Side-chain replacements in a nanobody against a KfrA N-terminal domain protein

A helical glutamate, flanked by nonpolar side chains and further acidic residues, is the most distinctive residue of the site examined here. The target is a KfrA N-terminal DNA-binding domain-containing protein from Hymenobacter, possibly a single domain of it, and the binder is a 122-residue nanobody. All structures and binding effects described here are computed, and none is measured.

Target sequence: MEQNTNEPTEFQQILQRLGTGNTVVRDTIALLAERGLKVSRSAMYQALDGRSNRRELIEAFLETAEAEFERRRQVRERAARLINNA

Starting nanobody: QVQLVESGGGVVQAGGSLRLSCAASGSIDGILAMAWYRQAPGNVRRLVAAIYTIIGVINYEDSVRGRFTISRDNAENTVSLQMNSLKPEDTAIYYCNVRRLSGPRLRIASSWGQGTQVTVSS

Predicted structure:
């Protein structure tokens, strides 16, 4: 939601919106591995914290986060259709 | 199965402006993001700007921030890149990119345009 005046990074805010227990960092690492790049969890957090300039990690993270929010939406919509017997 | 139609490339003098446009059609359900990438001779293709509309993020390469503006028209499934204050180092082939969830496992899939040449002369 709302960013305060002393803000975490844009990417840290996305993690906050995903909630605790989300698997997005793990899924990002899996996506990068499918693309031929092996990345540790530590390297991911360095990038998300702005401590490294590895653009491919940020791009994959944003893709994975966007997909997760959309997946949650589609699951809710599907459940609603089943309830409505439509 | 997404078709991308790019337009707007060309030759312009340094300091000038160009507007690129990319229209997506076909299997456009589940579009997550629309983006522009560029590739200069001898370099890898790199992100210029992307819109991630669900999470509310616009991401720009540092060298274009403040000069380029990406925008999306959801009704037309069109993404545009307004390029102002162009520099010779902006010379590249610019590619439209669409990411979407595809297939029964909802995997991320990419579609790419053919590319449009932008040449900035001094």
């Amino acid at each position: 939601m709302e960013q305060n005046t002393n803000e975490p990074t844009e990417f840290q805010q996305i993690l906050q919106r995903l909630g605790t227990g989300n698997t997005v960092v793990r899924d990002t690492i899996a996506l990068l591995a499918e693309r031929g790049l092996k990345v540790s969890r530590s390297a991911m957090y360095q990038a998300l914290d702005g401590r490294s300039n590895r653009r491919e990690l940020i791009e994959a993270f944003l893709e994975t986060a966007e997909a997760e929010f959309e997946r949650r939406r589609q699951v809710r919509e599907r459940a609603a259709r089943l309830i409505n017997n439509a | 199965q997404v078709q991308l139609v790019e337009s707007g490339g060309g030759v312009v003098q340094a300091g000038g402006s160009l507007r690129l446009s990319c229209a997506a059609s076909g299997s456009i359900d589940g579009i997550l993001a629309m983006a522009w990438y560029r590739q200069a001779p001898g370099n890898v293709r790199r992100l210029v700007a992307a819109i991630y509309t669900i999470i509310g993020v616009i991401n720009y390469e540092d060298s274009v921030r403040g000069r380029f503006t990406i925008s999306r028209d959801n009704a037309e499934n069109t993404v545009s890149l307004q390029m102002n204050s162009l520099k010779p180092e902006d010379t590249a082939i610019y590619y439209c990119n669409v990411r979407r969830l595809s297939g029964p496992r909802l995997r991320i899939a990419s579609s790419w345009g053919q590319g449009t040449q932008v040449t900035v002369s001094s």

Numbering is sequential along each chain and follows no antibody scheme. The glutamate is target Glu66, which initially accepts hydrogen bonds from the binder's CDR2 backbone. Every replacement is in the binder, and each variant is built on and compared with the incumbent, the best design so far.

1. I54V/L101F is expected to hurt. In the starting design, CDR2 Ile54 rests against target Glu66, Phe69 and Glu70, and CDR3 Leu101 against Ala67 and Glu70. The variant shortens the first and enlarges the second, but it has no reliable placement on the target, so neither can be singled out.

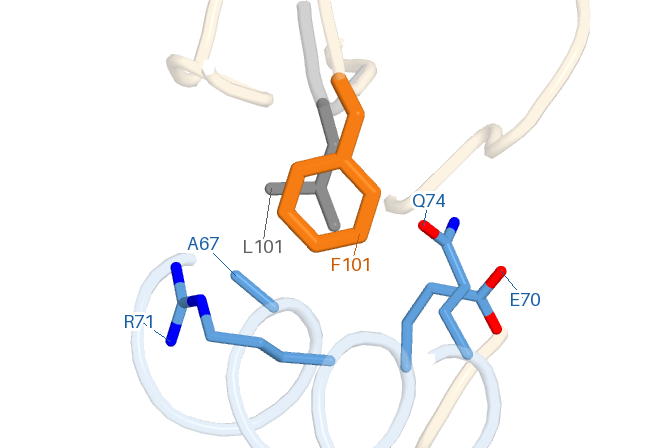
L101F laid onto the earlier pose near target Ala67, Glu70, Arg71 and Gln74, with the old side chain gray, the new one orange and target residues blue. These views use one predicted model apiece and draw its polar contacts as dashes; only those that persist from model to model count as bonds in the text.

2. Y52W/L101H is also expected to hurt. CDR2 Tyr52 lies across target Leu62, Glu63 and Glu66. Tryptophan needs more room, and histidine makes binder position 101 more polar, but the binding mode is too uncertain to show whether either matters.

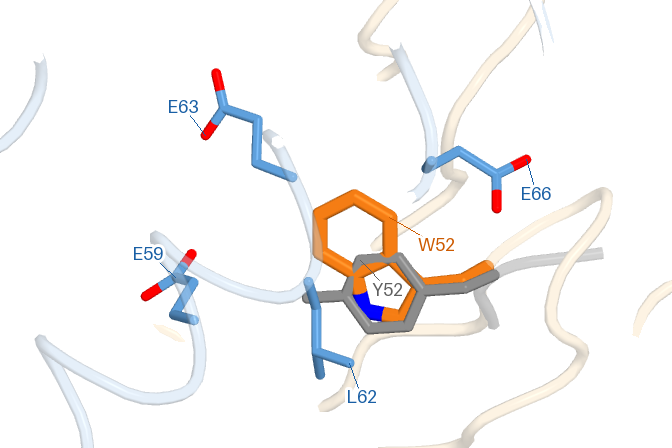
Y52W with target Glu59, Leu62, Glu63 and Glu66.

3. For L32I/Y52K, the expected effect is to hurt. CDR1 Leu32 touches target Glu66, Ala67 and Glu70, and isoleucine moves its branch point nearer the backbone. Lysine offers the acidic surface a positive charge at the cost of a broad ring, but no dependable complex emerges.

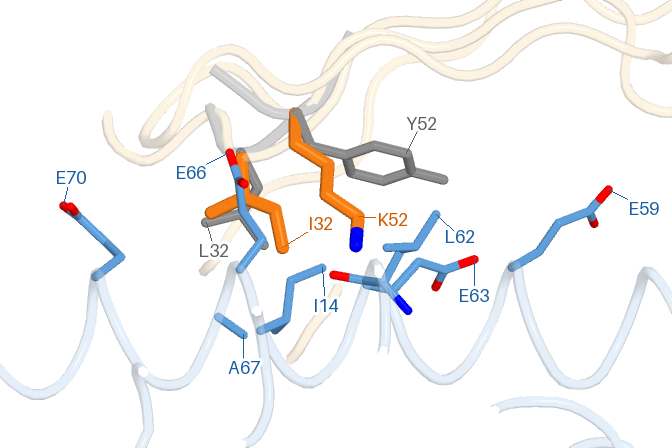
L32I/Y52K laid onto the earlier pose near target Leu62, Glu63, Glu66, Ala67 and Glu70.

4. L106I is expected to hurt. CDR3 Leu106 leans on target Arg71 and hydrogen-bonds to it through the backbone. Its isomer leaves the pose unresolved, so the contacts offer no explanation.

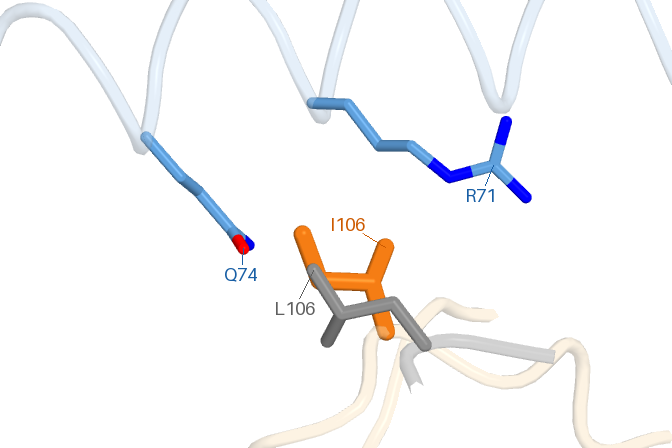
L106I with target Arg71 and Gln74.

5. With I54P, the change is expected to hurt. Binder Ile54 donates a backbone hydrogen bond to target Glu66, and proline lacks the necessary amide hydrogen. That is a plausible cause, although the variant cannot be placed with confidence.

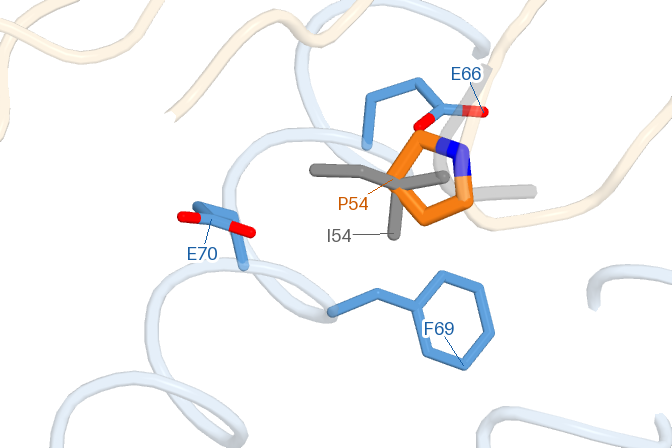
I54P with target Glu66, Phe69 and Glu70.

6. I55Y is expected to hurt. CDR2 Ile55 sits against target Glu66 and Phe69 while its backbone bonds to Arg17 and Glu66. Tyrosine may be too large here, but no reliable pose confirms this.

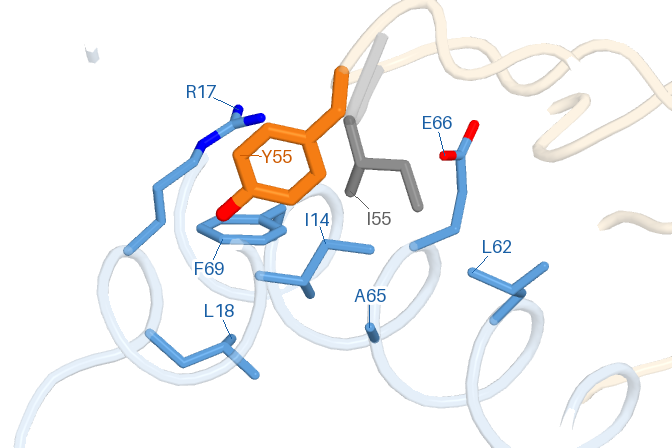
I55Y laid onto the earlier pose near target Ile14, Arg17, Glu66 and Phe69.

7. Combined, I55Y/I108M is expected to hurt. CDR3 Ile108 contacts target Glu63 and Ala67. Flexible methionine there fails to rescue the tyrosine, and the placement remains uncertain. The starting design is still the incumbent.

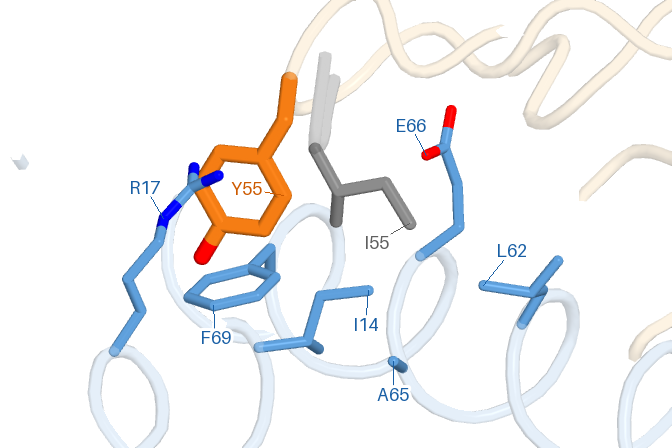
I55Y laid onto the earlier pose near target Arg17, Leu62, Ala65, Glu66 and Phe69.

8. L32N/V57F is expected to help greatly. Binder Asn32 trades leucine's packing for a hydrogen bond to target Glu66. In CDR2, Phe57 keeps valine's contacts with target Glu10 and Leu62 and also reaches Phe11. An amide beside a carboxylate and a ring on a nonpolar patch are both plausible gains, though their shares cannot be separated. This variant becomes the incumbent.

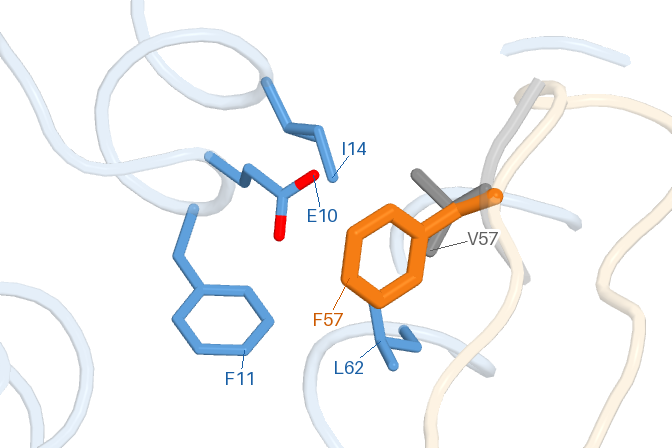
V57F with target Glu10, Phe11, Ile14 and Leu62.

9. N32I/L101Y is expected to hurt greatly. Binder Ile32 restores packing on target Glu66, Ala67 and Glu70 but forfeits the hydrogen bond. Binder Tyr101 extends beyond leucine's reach to target Arg71 and Gln74, and the pose shifts. Either the lost bond or the added bulk could be responsible, and even a new salt bridge from binder Asp29 to target Arg73 does not compensate.

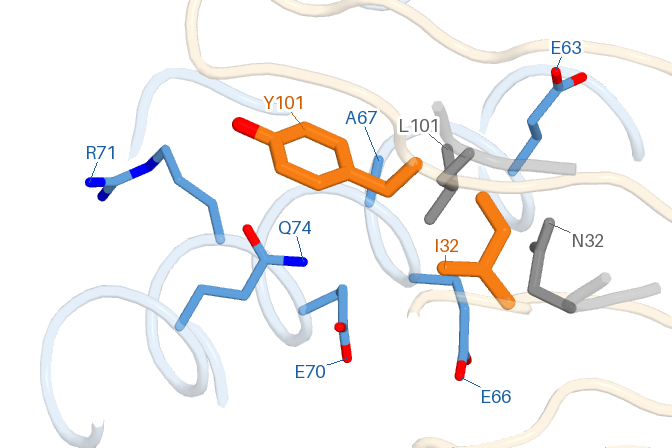
N32I/L101Y with target Glu63, Glu66, Ala67, Glu70, Arg71 and Gln74.

10. On its own, I108R is expected to help. Binder Ile108 merely rests on target Glu63, whereas arginine forms a salt bridge with it and touches target Leu31. The backbone of binder Gly103 also gains a bond to target Gln74. A polar partner for Glu63 apparently outweighs the nearby like charge of target Arg35, and the replacement is carried forward.

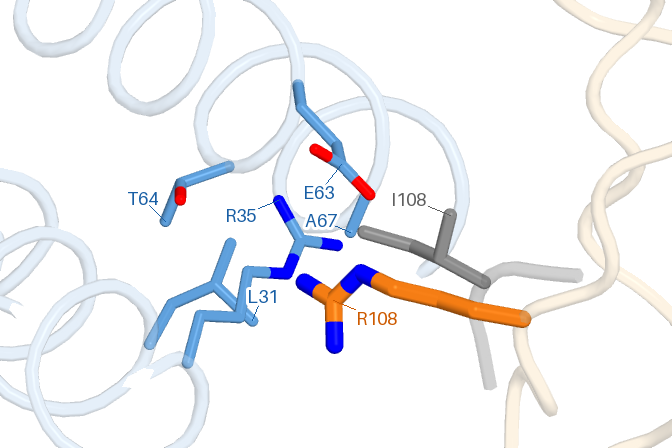
I108R with target Leu31, Arg35 and Glu63.

11. I55L is expected to hurt. Leucine retains isoleucine's backbone bonds and its packing on target Ala65, Glu66 and Phe69, while adding Ile14 and Leu62. These contacts do not account for the loss, and a wider footprint is evidently no guarantee of improvement.

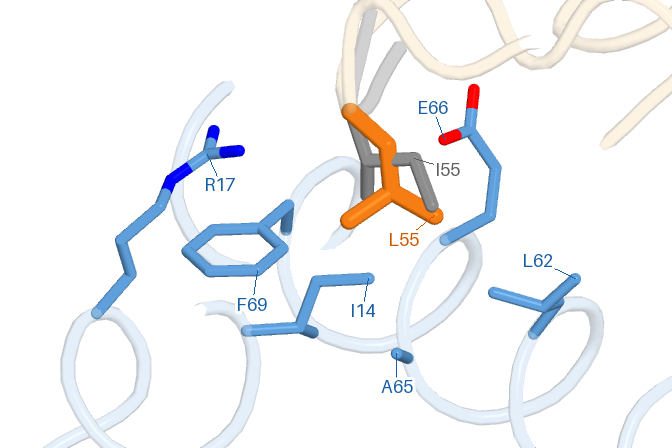
I55L with target Ile14, Arg17, Leu62, Ala65, Glu66 and Phe69.

12. L106I is expected to make little difference on this incumbent. Isoleucine keeps leucine's contacts with target Glu70 and Arg71 and adds Ala67 and Gln74. It is not retained, but the contrast with variant 4 shows that a replacement's effect can depend on its background.

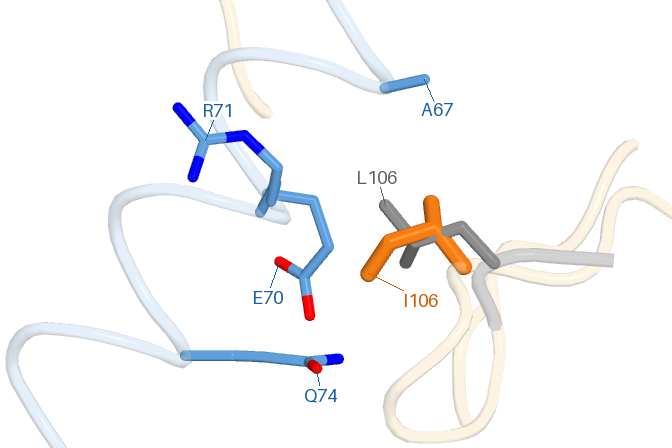
L106I with target Ala67, Glu70, Arg71 and Gln74.

13. Little change is expected from R108N. Asparagine substitutes a hydrogen bond for the salt bridge to target Glu63, losing the Leu31 contact but also the like-charge approach to Arg35. This suggests that polarity matters more than charge at this position. The incumbent keeps Arg108.

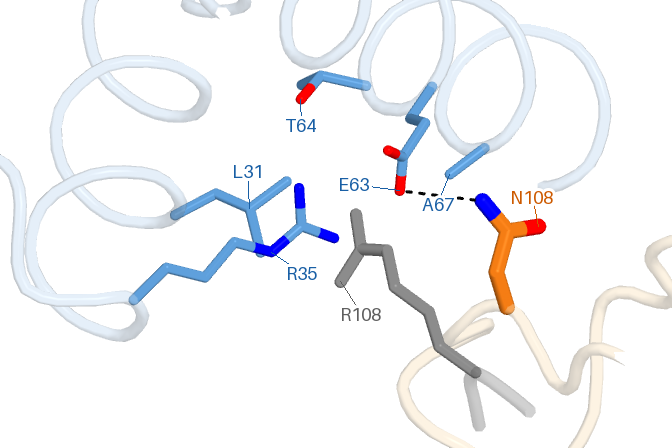
R108N with target Leu31, Arg35 and Glu63.

14. N32G is expected to hurt. Glycine only grazes target Glu66, and the asparagine's hydrogen bond disappears. Binder Ile54 and Ile55 also lose their backbone bonds to Glu66, and Tyr52 no longer rests on it. Binder Asn32 therefore seems to support the whole arrangement around this carboxylate.

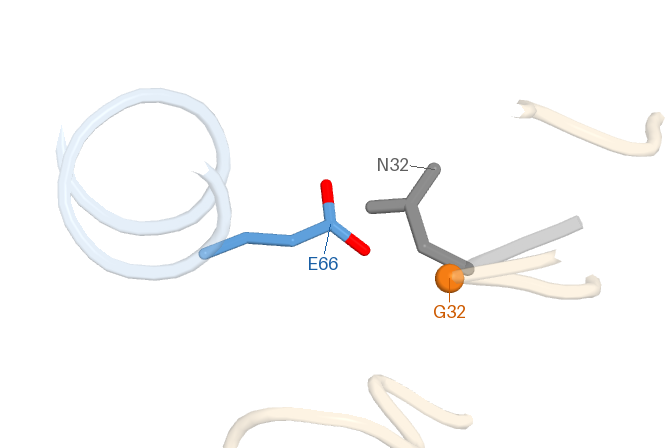
N32G with target Glu66.

15. Together, I54T/L106I is expected to help. Binder Thr54 preserves the backbone bond to target Glu66 and the packing on Phe69, and its hydroxyl adds hydrogen bonds to Glu66 and Glu70. Binder Ile106 now rests on target Ala67 instead of Glu70 and Arg71. Because L106I alone is neutral on the same incumbent, threonine is the likelier source of the gain. Both replacements are carried forward.

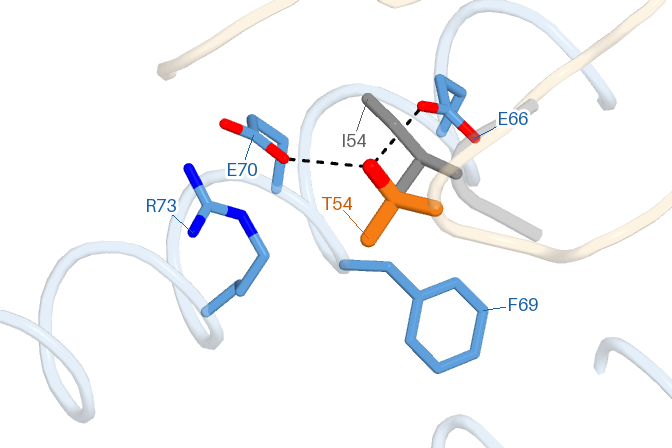
I54T with target Glu66, Phe69, Glu70 and Arg73.

16. I55L/R99Y is expected to leave binding about the same. Binder Leu55 keeps the backbone bonds but loses contact with target Ala65. In CDR3, Tyr99 makes no lasting contact, giving up arginine's salt bridge to target Glu63 along with its proximity to Arg35. These electrostatic changes may offset each other, and the incumbent stands.

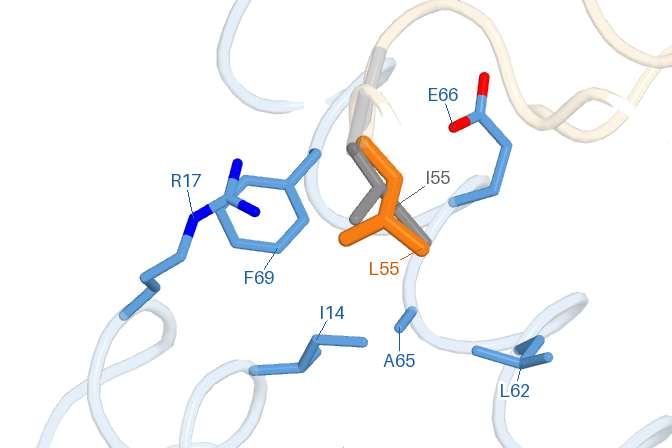
I55L with target Ile14, Arg17, Leu62, Ala65, Glu66 and Phe69.

17. For T53V/F57Y, no appreciable change is expected. CDR2 position 53 only brushes target Glu66 with either side chain. Binder Tyr57 keeps the ring's contacts with target Glu10, Phe11 and Leu62, losing Ile14 but hydrogen-bonding to Glu10. The exchange appears even, and neither replacement is adopted.

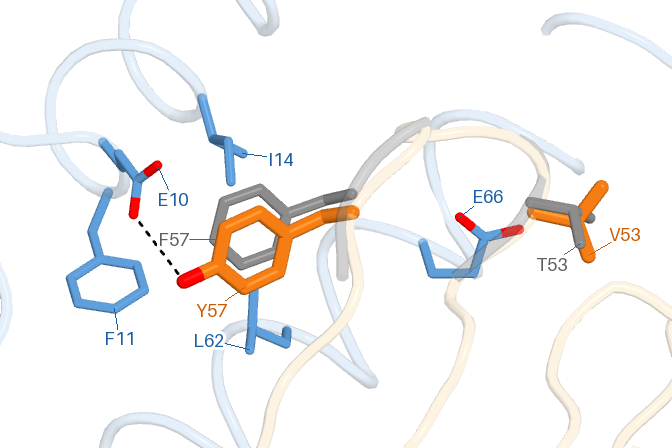
T53V/F57Y with target Glu10, Phe11, Ile14, Leu62 and Glu66.

The best design is variant 15, which carries L32N/I54T/V57F/L106I/I108R. Its interface is modelled with confidence, and it is predicted to bind far better than the starting nanobody.

Final nanobody: QVQLVESGGGVVQAGGSLRLSCAASGSIDGINAMAWYRQAPGNVRRLVAAIYTTIGFINYEDSVRGRFTISRDNAENTVSLQMNSLKPEDTAIYYCNVRRLSGPRIRRASSWGQGTQVTVSS

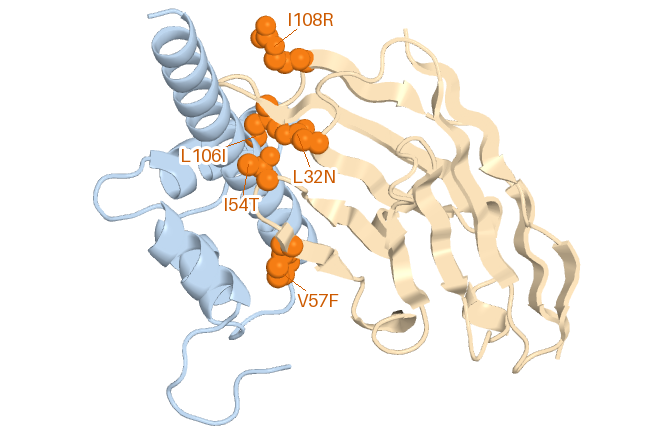
The final complex, with the target pale blue, the binder pale orange and side chains that differ from the start as orange spheres.

The predictions favor a binder that surrounds target Glu66 with hydrogen-bond donors: asparagine at 32, threonine at 54 and the backbone at 54 and 55. Beside this polar center, they favor an aromatic ring at 57 over target Phe11 and Leu62, isoleucine at 55 against Phe69, and retention of Tyr52 and Leu101. A polar residue at 108, near target Glu63, is also preferred, although Arg108 is not among the final model's contacts and its role is less certain. The predictions disfavor glycine at 32, proline at 54 and tyrosine at 55. Isoleucine at 32 and rings at 101 also appear best avoided, though they are tested only in combination with other replacements.